Substitutions in a minibinder against a Fervidobacterium RNase H domain protein

The target was an RNase H type-1 domain-containing protein from Fervidobacterium.

Target sequence: MNGVIRVYTDGSYKNGMISYGFMLYGFGFDGTIKVSTSRPGTTLQNVEAELKAVLEALKYLKRNYGELNNYTIILCYDLELIKSILTNPRAQARNGYLRNYVEQFRILQQSLGCKILFEKVKGHYHEIHNRLDRAVRRKLNEVLASA

Starting minibinder sequence: QVVPFTPEEEAEWDEFVEEQVRQVGGKGGAILRDLFDRFLESTDEDEQARILARIAALQAAKDRQ

All structures and outcomes described here were computed predictions, and none was verified by measurement.

1. The first trial paired Q48->Y with A60->V in binder helix 3. The starting design had no reliable placement on the target, so neither original residue had assignable contacts. With these substitutions, affinity was predicted to decrease. The variant could not be placed either, leaving the decline unexplained, and the starting design remained the parent sequence.

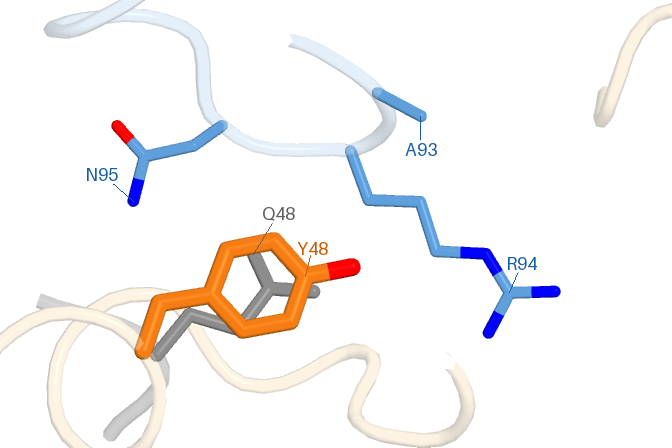
Q48->Y near target R94 and N95, with the old side chain gray, the new one orange and target residues blue. Each close-up shows one of several predicted models, with close polar atoms joined by dashes; the discussion ignores those that don't recur across predictions.

2. D63->E lengthened an acidic side chain in helix 3 whose partners were likewise unknown. The computed verdict on this variant was inconsequential. Its position on the target stayed uncertain, and the substitution was dropped.

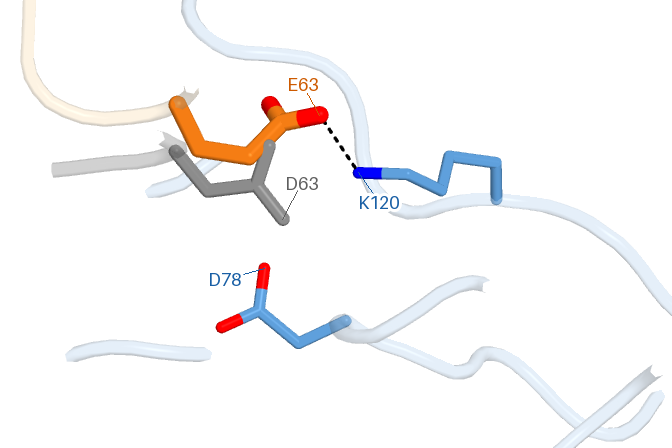
D63->E with target D78 and K120.

3. Q48->N and A49->G shortened two neighbours in helix 3, neither with established contacts. Carrying both, the binder was greatly improved in predicted binding relative to the parent sequence. It now had a defined placement: N48 hydrogen-bonded to and rested against target N95, while G49 grazed target T43, L44 and N95. Smaller residues may have let the helix settle against these loops, though neither substitution was tested alone. Both entered the parent sequence.

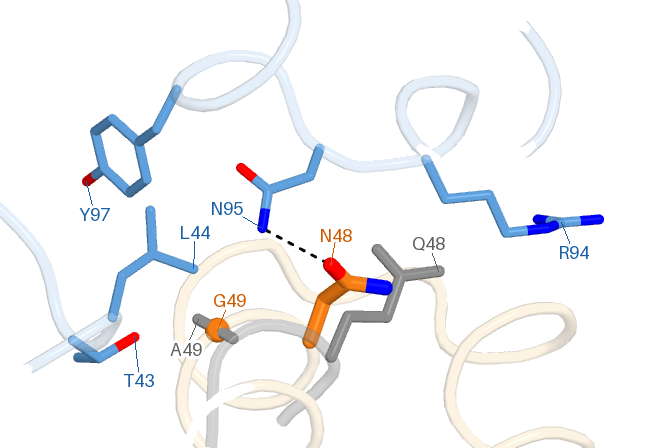
Q48->N and A49->G with target T43, L44 and N95.

4. E10->K in helix 1 and E41->L in helix 2 removed two acids. E10 had lain against target R90, and E41 had brushed target R94. The pair amounted to a large downgrade to modelled binding and was discarded. Neither new residue held a lasting contact, and binder F5 and W13 lost their packing with target P89 and R90, respectively, although binder E9 gained a salt bridge to R90. Repulsion between K10 and R90 was a plausible cause, but L41 could have contributed.

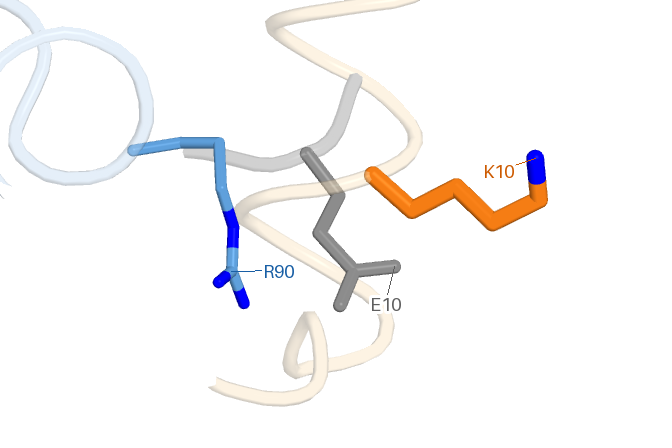
E10->K with target R90.

5. Q59->E put an acid in place of a helix 3 amide that had leaned on target L79. With this substitution, affinity was expected to increase. E59 packed against target L79 and E80 and hydrogen-bonded to the backbone of E80 and L81. Those residues begin a target helix, where exposed backbone NH groups probably suited a carboxylate. E59 was carried forward.

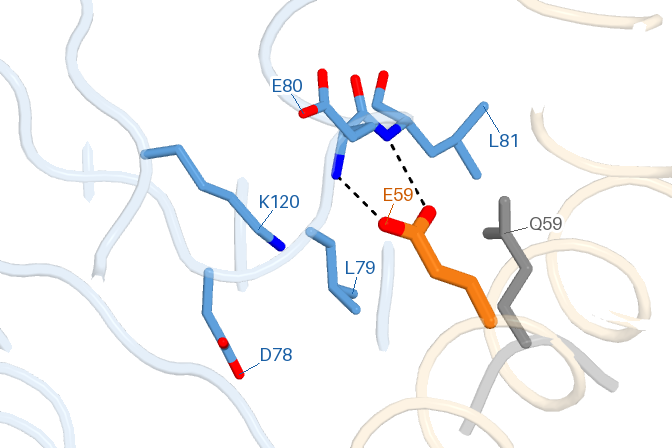
Q59->E with target L79, E80 and L81.

6. G49->E added a side chain where helix 3 had skimmed target T43, L44 and N95. The predicted verdict was strongly detrimental, and glycine stayed. E49 hydrogen-bonded to target T43 and packed against T43 and L44, but binder D46 lost its own hold on T43, and binder F39 left target L98. The larger residue probably shifted a closely seated helix, making new bonds at the expense of existing ones.

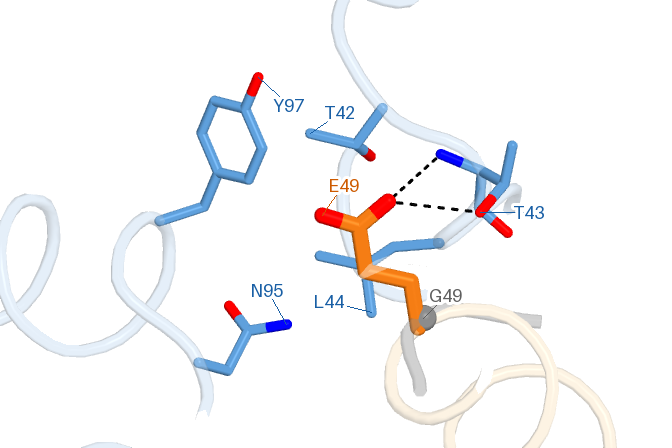
G49->E with target T43, L44 and N95.

7. E45->L and R50->K came together in helix 3. E45 had touched target N95 and hydrogen-bonded to the backbone of target G96, while R50 had rested on target T43. With both, the binder was severely impaired in computed binding, so the parent sequence stood. The variant had no dependable placement. Leucine's side chain cannot hydrogen-bond, which may have mattered, but its effect could not be separated from that of K50.

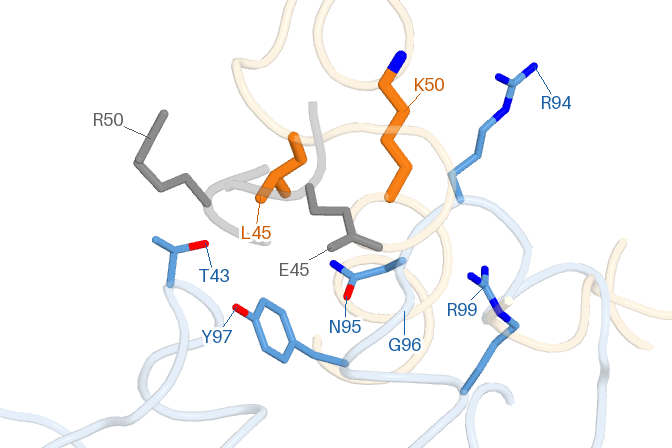
E45->L and R50->K, laid onto the earlier design's pose, with target T43, N95 and G96.

8. E41->R was combined with A56->P. E41 had lightly touched target R94, and A56, in helix 3, had just reached target N46, V47, L79 and L81. This was a major downgrade to predicted binding and was not kept. R41 found no stable partner. P56 pressed against target V47 and L79, while binder L52 lost its packing with V47. Proline may have distorted the helix, and arginine may have been repelled by target R94.

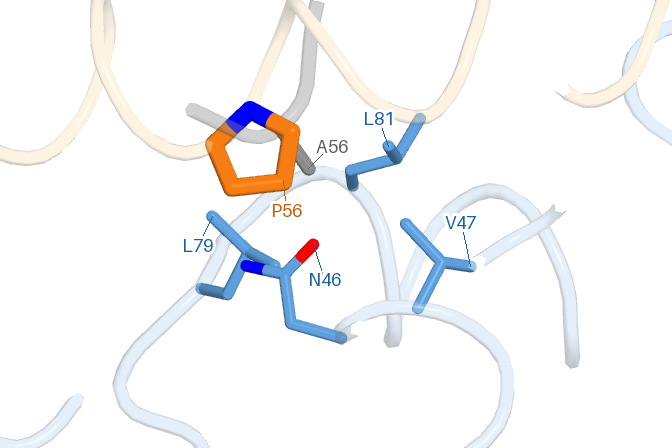
A56->P with target V47, L79 and L81.

9. W13->I replaced a helix 1 aromatic ring that had lain against target R90 and A91. With this one substitution, affinity was predicted to fall sharply. The binder could no longer be placed with confidence, suggesting that the broad ring was an anchor that a smaller, branched side chain could not replace. W13 was retained.

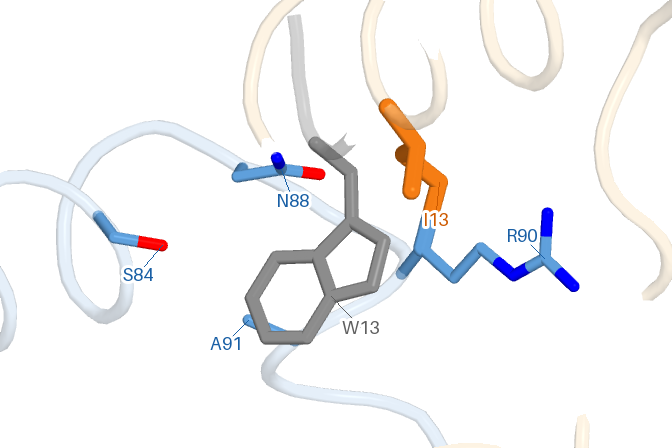
W13->I with target R90 and A91.

10. V3->M altered a binder loop residue with no persistent contact, and L40->E altered a helix 2 residue that had packed against target R90 and hydrogen-bonded through its backbone to target R94. The modelled verdict was beneficial, and both joined the parent sequence. E40 formed a salt bridge with R90, and binder D46 gained a hydrogen bond to target Y97, though binder E10 and F39 lost some packing. M3 still had no steady partner. The new charge pair was a plausible reason, but no variant isolated it.

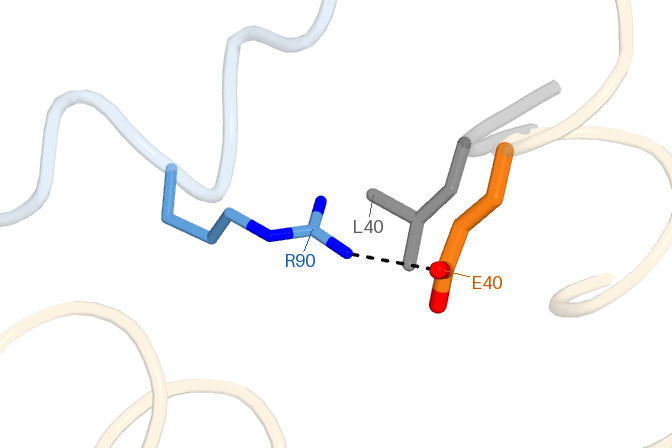
L40->E with target R90.

11. I55->F enlarged a helix 3 residue that had only grazed target L81. Carrying it, the binder was greatly impaired in predicted binding, and I55 stayed. The ring engaged L81 no better, while binder L52 lost its packing with target V47, and binder D46 its bond to target Y97. The extra bulk probably disturbed the seating of the helix.

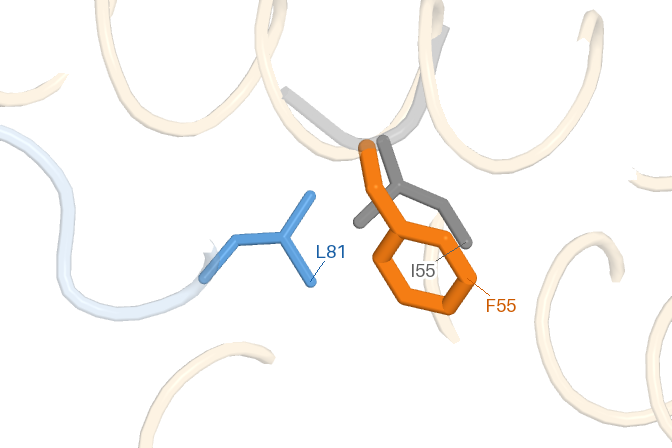
I55->F with target L81.

12. E10->D shortened the acid that by now formed a salt bridge with target R90. It was a neutral substitution for computed binding and was not adopted. D10 kept the bridge and binder D14 formed another to R90, although some contacts elsewhere lapsed. Charge seemed to matter more here than length.

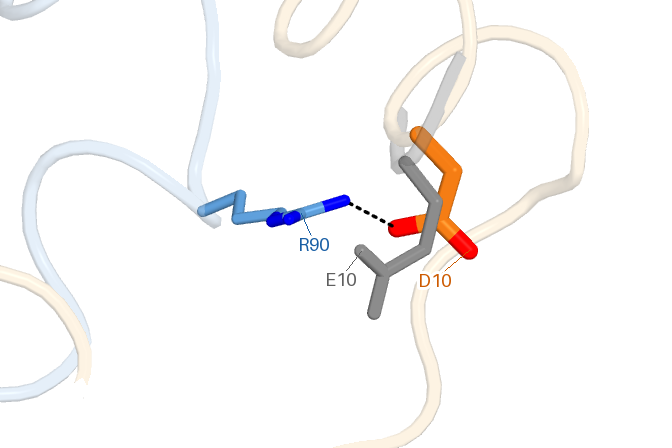
E10->D with target R90.

13. A57->F placed a ring where helix 3 had brushed target N46. With this substitution, affinity was expected to stay about the same. F57 also only brushed N46, so its added surface apparently went unused. The parent sequence kept alanine.

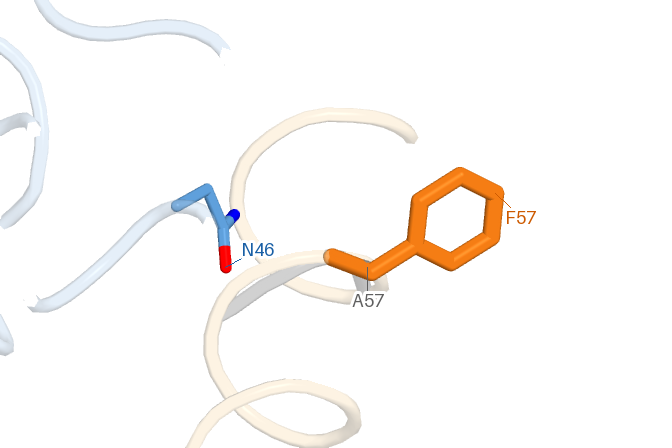
A57->F with target N46.

14. E45->S shortened the residue that hydrogen-bonded to the backbone of target G96. The predicted verdict was inconsequential, and E45 remained. Serine preserved that bond, packed against target N95 and Y97, and bonded to N95 through its own backbone. Hydrogen bonding, more than charge, appeared to be what this position needed.

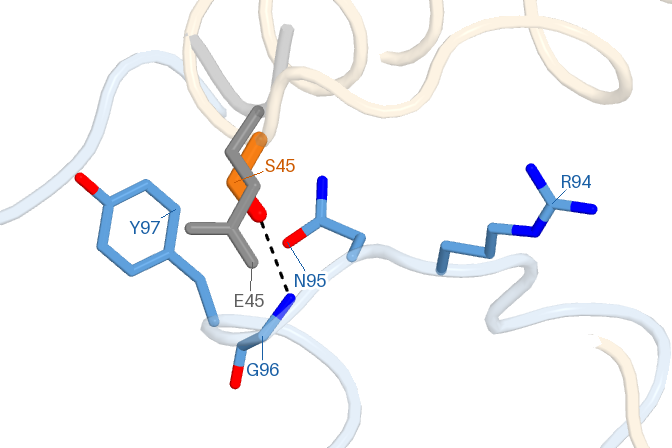
E45->S with target N95, G96 and Y97.

15. E10->Y exchanged an acidic partner of target R90 for an aromatic one. Relative to the parent sequence, the binder was impaired in modelled binding, and the substitution was dropped. Y10 lay against R90 and hydrogen-bonded to it through the binder backbone. This seemingly did not replace the lost salt bridge, even with binder D14 forming one, in keeping with a preference for an acid at position 10.

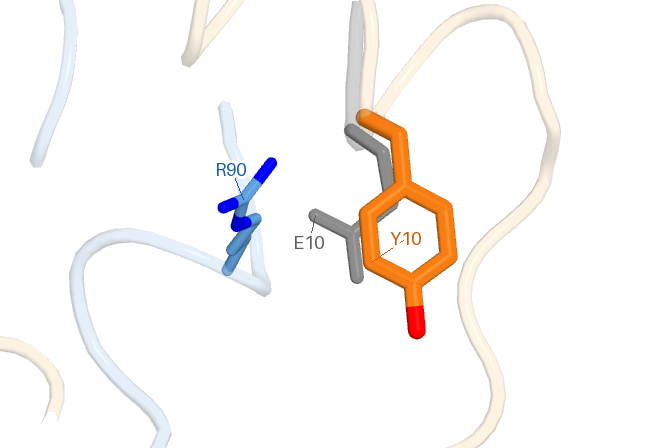
E10->Y with target R90.

16. L52->V accompanied D63->E in helix 3. L52 had nestled among target L44, V47, L81 and L98, while D63 had formed a salt bridge with target K120, close to the like-charged target D78. The pair was neutral for predicted binding and was not kept. V52 held L44 and V47 but no longer reached L81 or L98, and E63 reproduced the aspartate's interactions. The contacts did not explain why the lost packing cost so little.

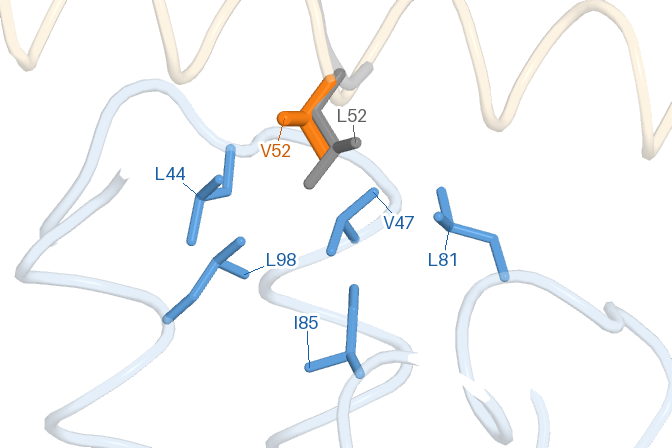
L52->V with target L44, V47, L81 and L98.

17. W13->F and F16->Y changed two aromatics in helix 1. W13 had covered target R90 and A91, and F16 had met target E80, L81 and S84. With both substitutions, affinity was predicted to decrease, so neither was retained. The new rings kept the same partners, although binder E9 lost packing with target N88, and binder D46 its bond to target Y97. A smaller ring at 13 or an added hydroxyl at 16 could have been responsible.

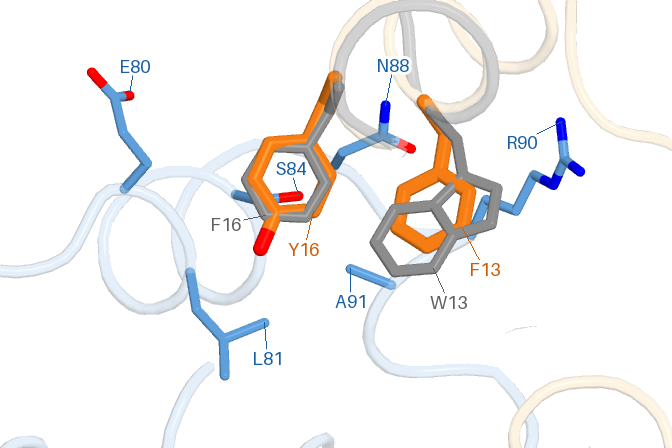
W13->F and F16->Y with target E80, L81, S84, R90 and A91.

18. E12->R and E59->K reversed two charges. E12, in helix 1, had scarcely reached target N88, while E59 had packed against target L79 and E80 and bonded to the backbone of E80 and L81. The computed verdict was inconsequential, and the parent sequence stood. R12 hydrogen-bonded to target T87 and rested against N88. K59 kept only L79, and binder D63 lost both its bridge to target K120 and its proximity to target D78. Gains at position 12 may have offset losses at 59.

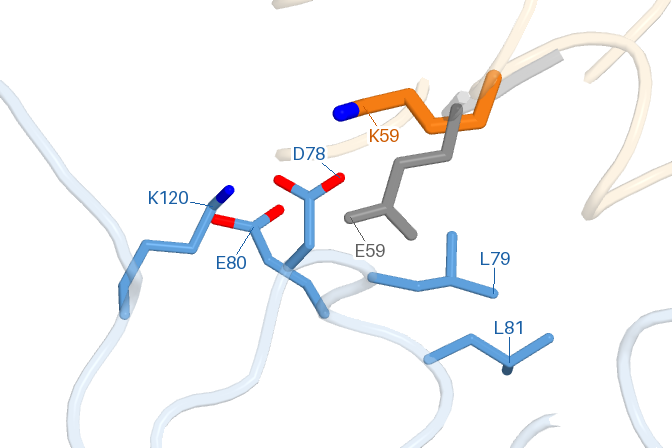
E59->K with target L79, E80 and L81.

The best design emerged from trial 10 and carried V3->M, L40->E, Q48->N, A49->G and Q59->E. It had a confidently modelled interface and far better predicted binding than the start.

Final sequence: QVMPFTPEEEAEWDEFVEEQVRQVGGKGGAILRDLFDRFEESTDEDENGRILARIAALEAAKDRQ

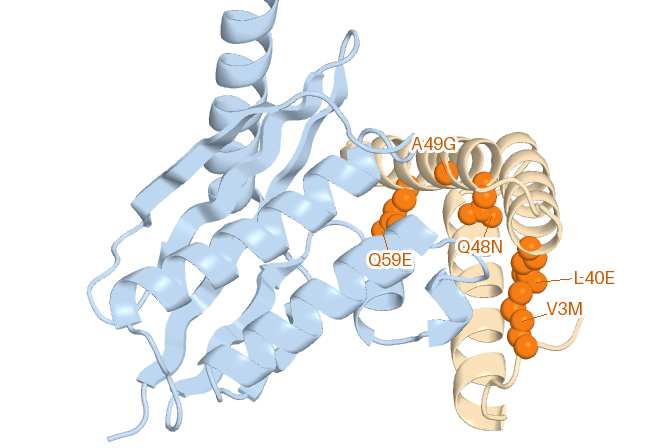
The final complex, with the target pale blue, the binder pale orange and side chains that differ from the start as orange spheres.

Around target R90, the predictions favored aromatic packing combined with negative charge: tryptophan at binder position 13, an acid of either length at 10 and, less certainly, glutamate at 40. Binder F16 extended this face to target E80, L81 and S84.

Along binder helix 3, they favored a hydrogen-bonding side chain at 45 and the compact pair N48 and G49 against the target loops bearing T43 and N95. A hydrophobic residue at 52 met the patch around target L44 and V47. Glutamate was preferred over glutamine at 59, facing the target backbone at E80 and L81, although lysine was tolerated there alongside R12.

The predictions argued against losing the ring at binder position 13 or the acid at 10, and against glutamate at 49 or phenylalanine at 55. Leucine at 45, proline at 56 and replacements of E41 also looked risky, but were tried only alongside other substitutions.